Designing a nanobody against a polyhydroxyalkanoic acid system protein

The target is a polyhydroxyalkanoic acid system protein from Spongiibacteraceae.

Target sequence: MANIQITHDYTMPADELKAKIDELAAEMAGRYQLQCTWSADNCMKFQRSGASGEIRINDGHLALSLKLGMMLGAFKSTIEKDMKKFLIDTIR

Starting nanobody, numbered sequentially along its chain: QVQLQESGGGLVQAGGSLRLSCAASGRLLSDTLLGWFRKAPGKEREFVAAIYWDTGIAYYADSVKGRFAFSRDNAKNTVYLQMNSLKPEDTAVYYCVAEESGYNSRGESYDVVYWGQGTQVTVSS

Structure prediction before any mutation:
């Protein structure tokens, strides 16, 4: 039921983008205990009890989707705000 | 697989304290999210608090922040919810819940939820 979907445009080079996505993953791991793994050159997967999803990179566009389980669904708004703020602040 | 046994409910006056226990048996995944939901008459079941088993990091509903606190006893496979400054609106059946979710080796998502039987907490004025 509780799903987060975010799209975000970027212009930075691919290597720089991937470094910023790693930084987001570290922030999410520290704050929400999400475990993040690159499953392909253009896709990072999030795996954790209570949450799962991905960030997909498509030439100038990011698509982030996150499915929240029964317990973490209570924090959907907070998680979504935190992710959006990070993207706006760090990925151009 | 996982069985949850709650205890510690009861009747208490407003301002009082109770400590709920939830003992897990069976195999818990290391990243299992353990927590509490509560159900009051005429209201939908609501989230109270959760803790990741492996890290001990806990999350609380706004209505209980600062009043309720988790602790763990790893030797007993048990989590505790210390409930202080209890109010009549905390009256409910409290359910221990375990949630295990993620992706298996084939990339398929899974979400398994285990529920305890519930323990009654009643807070009188």
């Amino acid at each position: 039921m509780a799903n987060i979907q975010i799209t975000h445009d970027y212009t930075m080079p691919a290597d720089e983008l991937k470094a910023k996505i790693d930084e987001l993953a570290a922030e999410m791991a520290g704050r929400y205990q999400l475990q993040c793994t690159w499953s392909a050159d253009n896709c990072m997967k999030f795996q954790r009890s209570g949450a799962s999803g991905e960030i997909r990179i498509n030439d100038g566009h990011l698509a982030l989707s996150l499915k929240l389980g029964m317990m973490l669904g209570a924090f959907k708004s907070t998680i979504e705000k935190d992710m959006k703020k990070f993207l706006i602040d760090t990925i151009r | 697989q996982v069985q949850l046994q709650e205890s510690g409910g009861g009747l208490v006056q407003a301002g009082g304290s109770l400590r709920l226990s939830c003992a897990a048996s069976g195999r818990l995944l290391s990243d299992t999210l353990l927590g509490w939901f509560r159900k009051a008459p005429g209201k939908e079941r609501e989230f109270v608090a959760a803790i990741y088993w492996d890290t001990g990091i806990a999350y609380y509903a706004d209505s209980v922040k600062g009043r309720f606190a988790f602790s763990r006893d790893n030797a007993k496979n048990t989590v505790y919810l210390q409930m202080n400054s209890l109010k009549p609106e905390d009256t409910a059946v409290y359910y221990c819940v375990a949630e295990e979710s993620g992706y298996n080796s084939r990339g398929e998502s899974y979400d398994v939820v285990y529920w305890g039987q519930g323990t009654q907490v009643t807070v009188s004025s």

All structures and binding changes described here are computational predictions, not measurements.

1. What does the charge reversal E99R do in the binder's CDR3? Result: predicted binding is much weaker, and the starting design remains the parent. Binder Glu99 lies against target Gly69 and Met70 and hydrogen bonds to the backbone of Met70 and Met71. A carboxylate can accept bonds from backbone NH groups, which arginine cannot do. That may explain the loss, but the mutant cannot be placed reliably on the target, so its contacts are unknown.

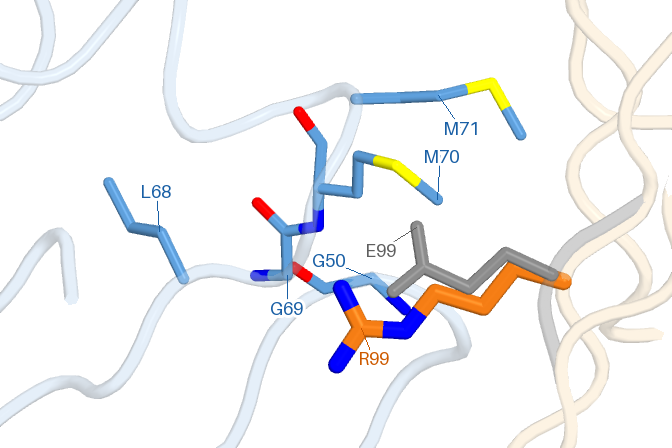
E99R laid onto the parent's pose, with the old side chain in gray, the new one in orange and target residues, including Gly69, Met70 and Met71, in blue. Only one of the repeated predictions is pictured each time, with dashes for its possible hydrogen bonds; a bond that most other predictions lack is treated as absent in the text.

2. How does L33W, a larger side chain in CDR1, fare? Result: predicted affinity increases, and this mutant becomes the parent. Binder Leu33 touches target Met71 and Leu72. Tryptophan keeps both, reaches target Gln33 and Ser49, and hydrogen bonds to the Ser49 backbone, while binder Thr55 and Tyr59 gain bonds to Gln33. A broad ring with an NH donor seems to suit this border between nonpolar and polar surface, even though binder Tyr52 loses its bond to Ser49 and binder Asp54 its salt bridge with target Arg48.

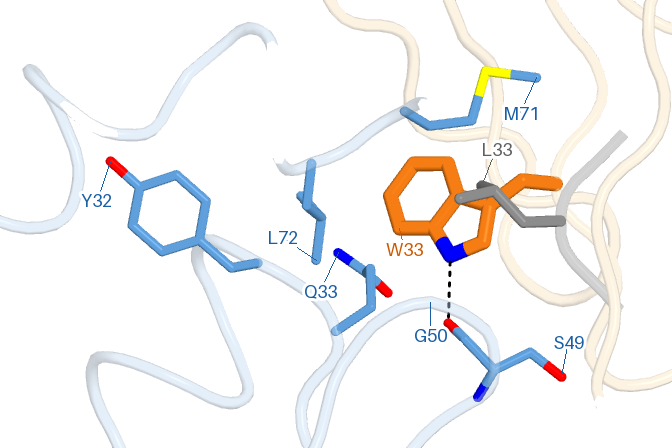
L33W with target Gln33, Ser49, Met71 and Leu72.

3. What follows when E100Q removes a charge from CDR3? Result: the mutation is predicted to be beneficial and joins L33W in the parent. Binder residue 100 only grazes target Ser49, whether as glutamate or as glutamine, so the contacts do not explain the gain.

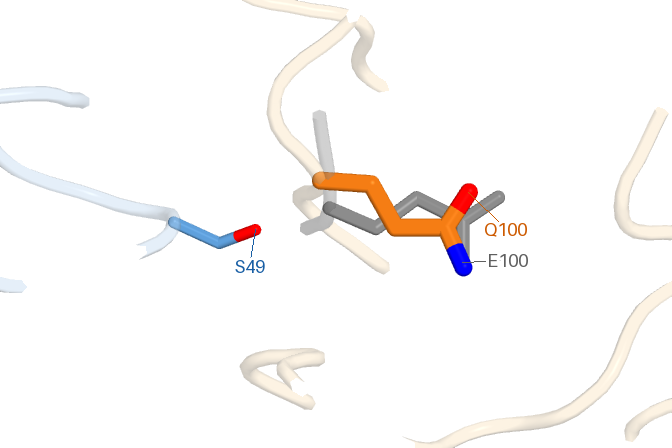
E100Q beside target Ser49.

4. What is the effect of Y59F, which takes a hydroxyl from CDR2? Result: predicted binding is weaker, so the tyrosine stays. Binder Tyr59 rests on target Phe75 and hydrogen bonds to target Gln33 and the Arg31 backbone. Phenylalanine keeps the Phe75 contact and adds target Tyr32, but can make neither bond. Ring packing alone apparently does not make up for the hydroxyl.

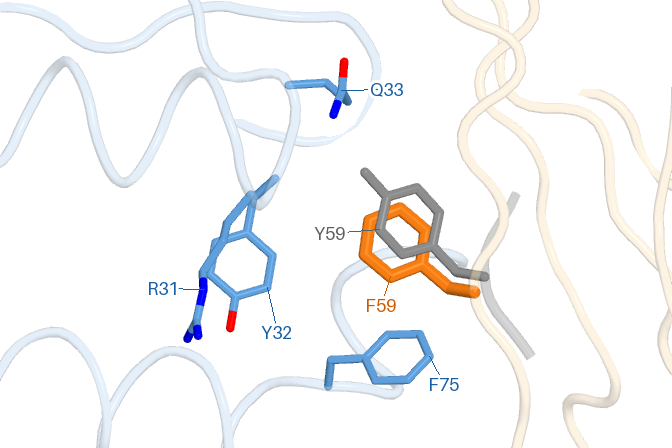
Y59F with target Arg31, Tyr32, Gln33 and Phe75.

5. How does the framework mutation V97I compare with the parent? Result: it is predicted to be neutral and is not kept. Valine and isoleucine both sit against target Met71, so the extra carbon finds no new partner. Binder Phe37 loses contact with Met71, and binder Ser101 with target Ser49, at no evident net cost.

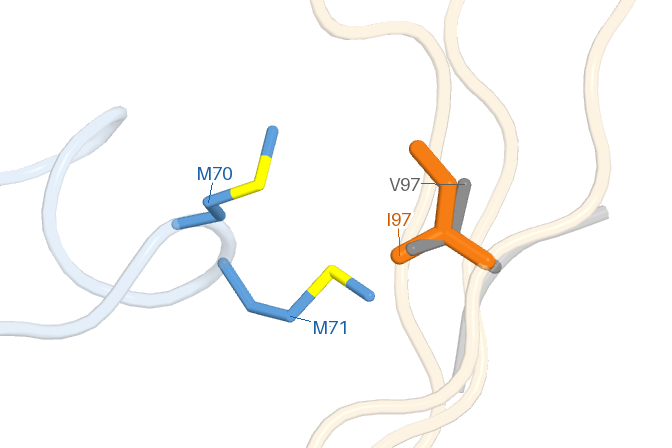
V97I beside target Met70 and Met71.

6. What happens when L34F puts an aromatic ring into CDR1? Result: predicted binding is stronger, and the parent now carries L33W, L34F and E100Q. Both the old and new side chains only brush target Met71. Elsewhere, binder Tyr59 gains packing against target Arg31 and Tyr32, and binder Ser101 bonds to the backbone of target Gly50, while binder Glu99 loses its packing on Met71. The benefit may be indirect, through a small shift in how the loops sit.

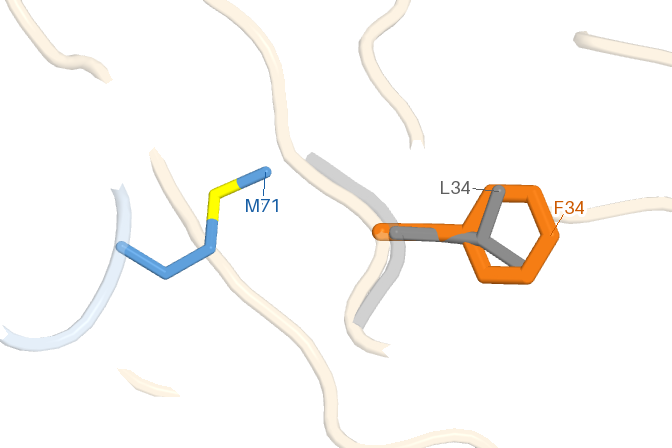
L34F with target Met71.

7. How does Y59S, a small hydroxyl side chain in CDR2, perform? Result: predicted affinity decreases sharply, and the parent is unchanged. Binder Tyr59 now lies along target Arg31, Tyr32, Gln33 and Phe75. Serine retains only Phe75 and loses the hydrogen bonds to Arg31 and Gln33. Together with Y59F, this suggests that the position needs both the hydroxyl and the ring that carries it out to its partners.

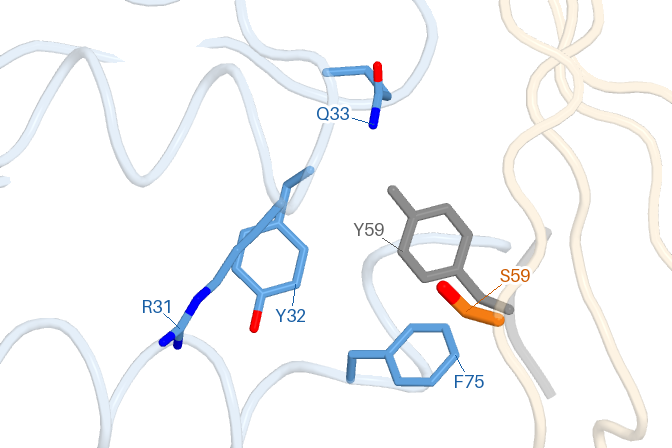
Y59S with target Arg31, Tyr32, Gln33 and Phe75.

8. What does S101H do in CDR3? Result: it is predicted to impair binding greatly and is dropped. Binder Ser101 hydrogen bonds through its backbone to target Ser49, and also bonds to the backbone of target Gly50. Histidine merely leans on Gly50, and binder Asp31 loses bonds to Ser49 as well. The bulkier ring probably prevents the close approach that backbone pairing requires.

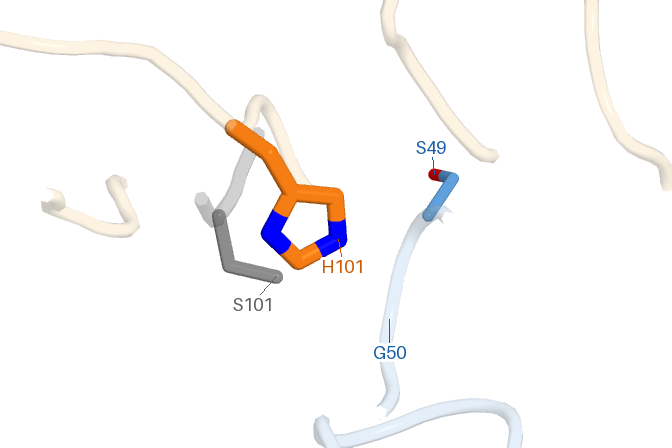
S101H near target Ser49 and Gly50, with the parent laid onto the mutant's pose.

9. What if I57S makes a nonpolar CDR2 position polar? Result: predicted binding is far weaker, so the parent keeps isoleucine. Binder Ile57 packs against target Gln33, whereas serine hydrogen bonds to it. Nearby, binder Tyr59 loses its packing on target Tyr32 and Gln33. The isoleucine's bulk may support this whole cluster, and a new hydrogen bond, which must compete with water, seems a poor substitute.

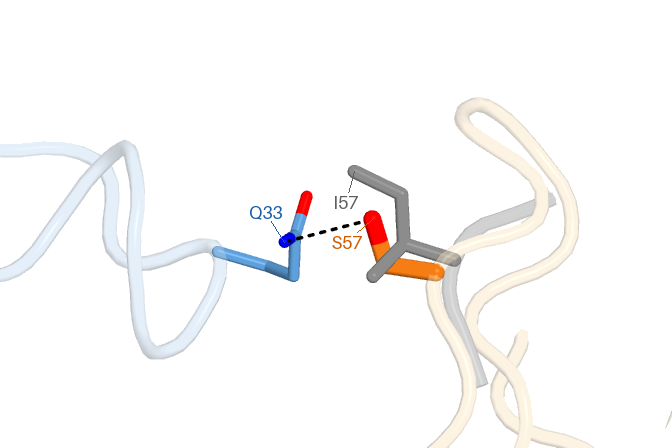
I57S beside target Gln33.

10. How does the design respond to a longer CDR2 side chain, A50M? Result: predicted affinity decreases, and the mutation is set aside. Binder Ala50 touches target Met71, while methionine also reaches target Leu72 and Phe75. These added nonpolar contacts do not explain the decline. Crowding, or the cost of holding a flexible chain still, is a possible cause.

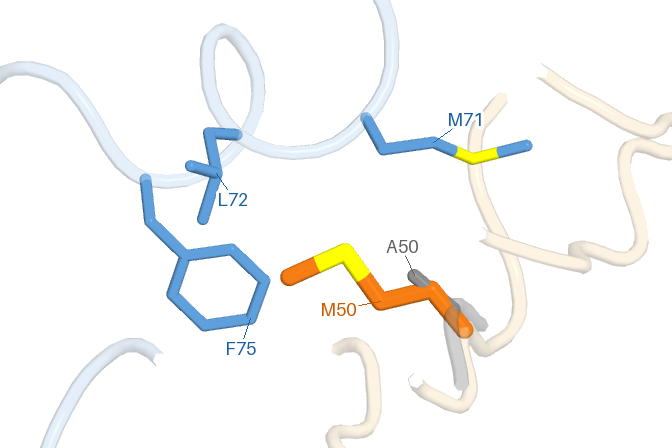
A50M with target Met71, Leu72 and Phe75.

11. And what of A50G, which removes that side chain? Result: the mutation is predicted to be strongly deleterious, and alanine stays. Glycine hardly reaches target Met71, and binder Trp33 and Thr55 lose contacts with target Gln33. Losing the methyl may leave a gap and loosen the backbone. With methionine also disfavored, a small nonpolar group appears to be the best fit.

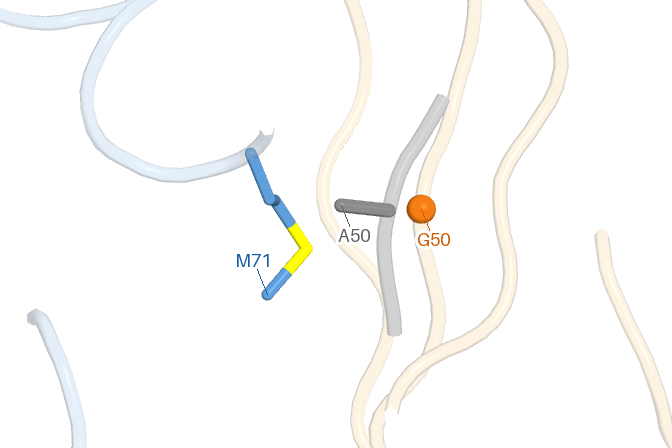
A50G beside target Met71.

12. What comes of Y52Q, which trades a CDR2 ring for an amide? Result: predicted binding is much weaker, and the parent stands. Binder Tyr52 lies against target Gln33 and Arg48, but glutamine makes only glancing contact with these and with target Tyr32. Binder Trp33 and Thr55 also lose interactions with Gln33. A flat ring likely offers these long polar side chains a firmer surface than a flexible amide does.

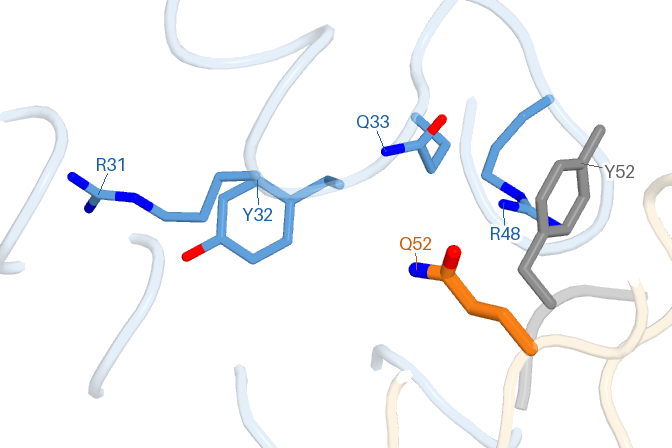
Y52Q with target Arg31, Tyr32, Gln33 and Arg48.

13. How does Y103I fare in CDR3? Result: predicted affinity is about the same, and the mutation is not carried forward. Binder Tyr103 touches target Ser52 and hydrogen bonds to the backbone of target Gly53. Isoleucine makes no lasting contact with the target, and binder Ser101 loses its bond to target Gly50. These interactions therefore seem to contribute little.

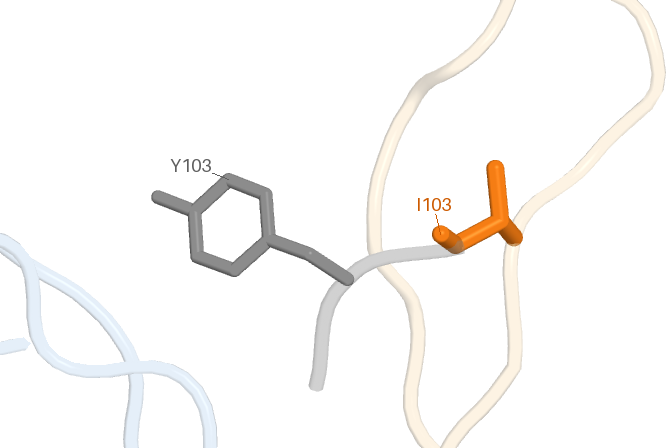
Y103I, with the parent laid onto the mutant's pose and no target residue near enough to draw.

14. What happens when D111F replaces a CDR3 acid with a nonpolar ring? Result: it is predicted to impair binding and is not adopted. Binder Asp111 only skims target Met1, whereas phenylalanine settles against target Met1, Gly50, Lys67, Leu68 and Gly69. However, binder Trp33 and Tyr52 come away from target Gln33, and binder Asp31 loses its bond to the backbone of target Ser49. The new patch may be gained at the expense of a more valuable one.

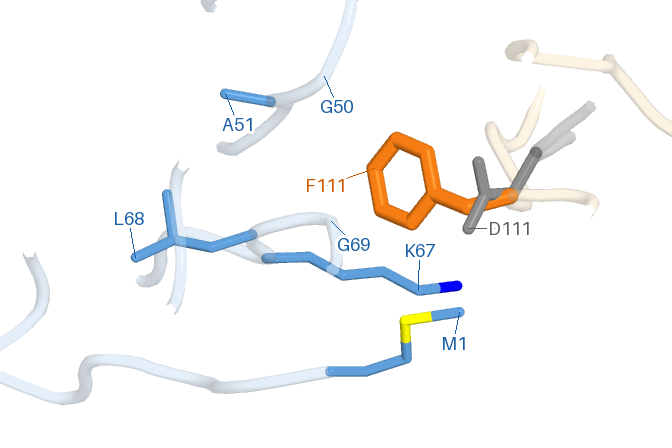
D111F with target Met1, Gly50, Lys67, Leu68 and Gly69.

15. What does a branched nonpolar side chain do in CDR2, as in Y52I? Result: predicted binding is weaker, so tyrosine is retained. Isoleucine keeps the contact with target Gln33 but not with Arg48. Binder Trp33 picks up Arg48 while giving up its packing on target Gln33 and Ser49. Preserving part of the tyrosine's packing may be why this costs less than Y52Q.

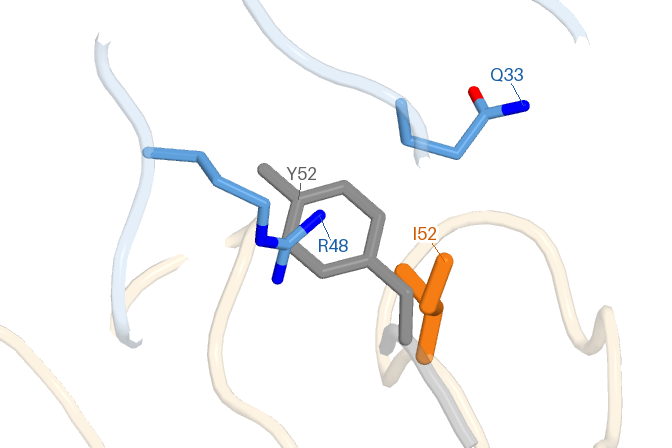
Y52I with target Gln33 and Arg48.

16. How about a negative charge at the same position, Y52E? Result: predicted affinity decreases steeply, and the mutant is discarded. Glutamate forms a salt bridge with target Arg48 in place of the ring's packing on Gln33 and Arg48, and binder Asp31 loses hydrogen bonds to target Ser49. The charge pair apparently cannot replace a ring that spans both target side chains, a reading that also fits Y52Q and Y52I.

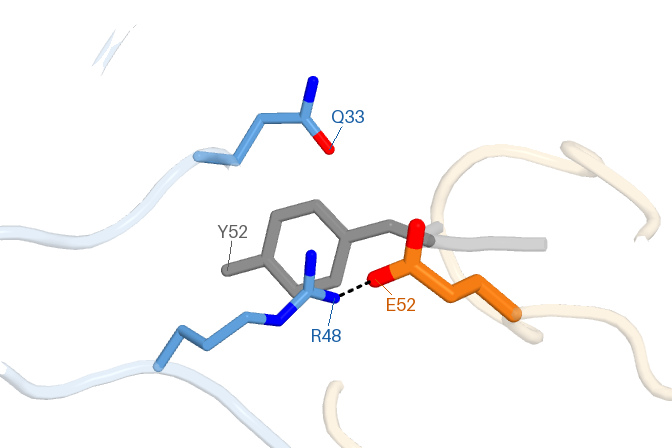
Y52E with target Gln33 and Arg48.

17. What is the effect of D31T in CDR1? Result: it is predicted to be highly deleterious, and aspartate stays. Binder Asp31 sits against target Arg48 and Ser49 and hydrogen bonds to Ser49 through both its side chain and its backbone. Threonine keeps only the bond from its backbone, and binder Trp33, Tyr52 and Thr55 lose interactions with target Gln33. The carboxylate probably anchors CDR1 and so helps to position its neighbors.

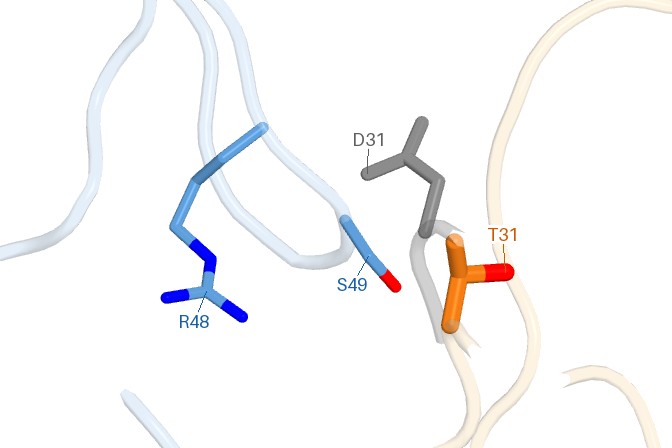
D31T with target Arg48 and Ser49.

The best design overall carries L33W, L34F and E100Q, and its predicted binding is much stronger than that of the starting nanobody, with a confidently modelled interface.

Final sequence: QVQLQESGGGLVQAGGSLRLSCAASGRLLSDTWFGWFRKAPGKEREFVAAIYWDTGIAYYADSVKGRFAFSRDNAKNTVYLQMNSLKPEDTAVYYCVAEQSGYNSRGESYDVVYWGQGTQVTVSS

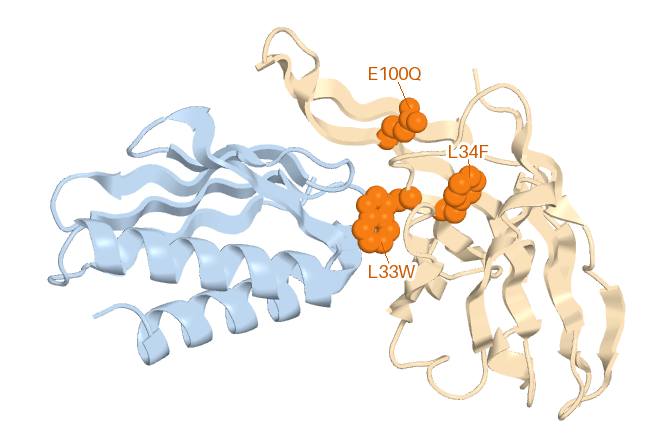
The final complex, with the target in pale blue, the binder in pale orange and the side chains changed by L33W, L34F and E100Q as orange spheres.

What does this target want from a binder? The predictions favor nonpolar cover for the target's helical Met70, Met71, Leu72, Ala74 and Phe75, supplied by binder Trp33, Phe37, Phe47, Val97, Val113, Trp115 and a small Ala50, with an acidic Glu99 bonding to the target backbone at Met70. At the target's loop from Arg48 to Gly50, they favor close hydrogen bonding from binder Asp31, Trp33 and a compact Ser101. Around target Gln33, they favor the ring of binder Tyr52, the nonpolar bulk of Ile57, and both the ring and the hydroxyl of Tyr59. Binder Phe34 and Gln100 are preferred too, although they scarcely meet the target.

The predictions argue against reversing the charge at binder position 99, enlarging 101, moving 50 away from alanine's size, replacing the carboxylate at 31, or trimming 52, 57 or 59. They also discourage adding contacts for their own sake, especially where the new ones come with a loosened hold on target Gln33 and Ser49.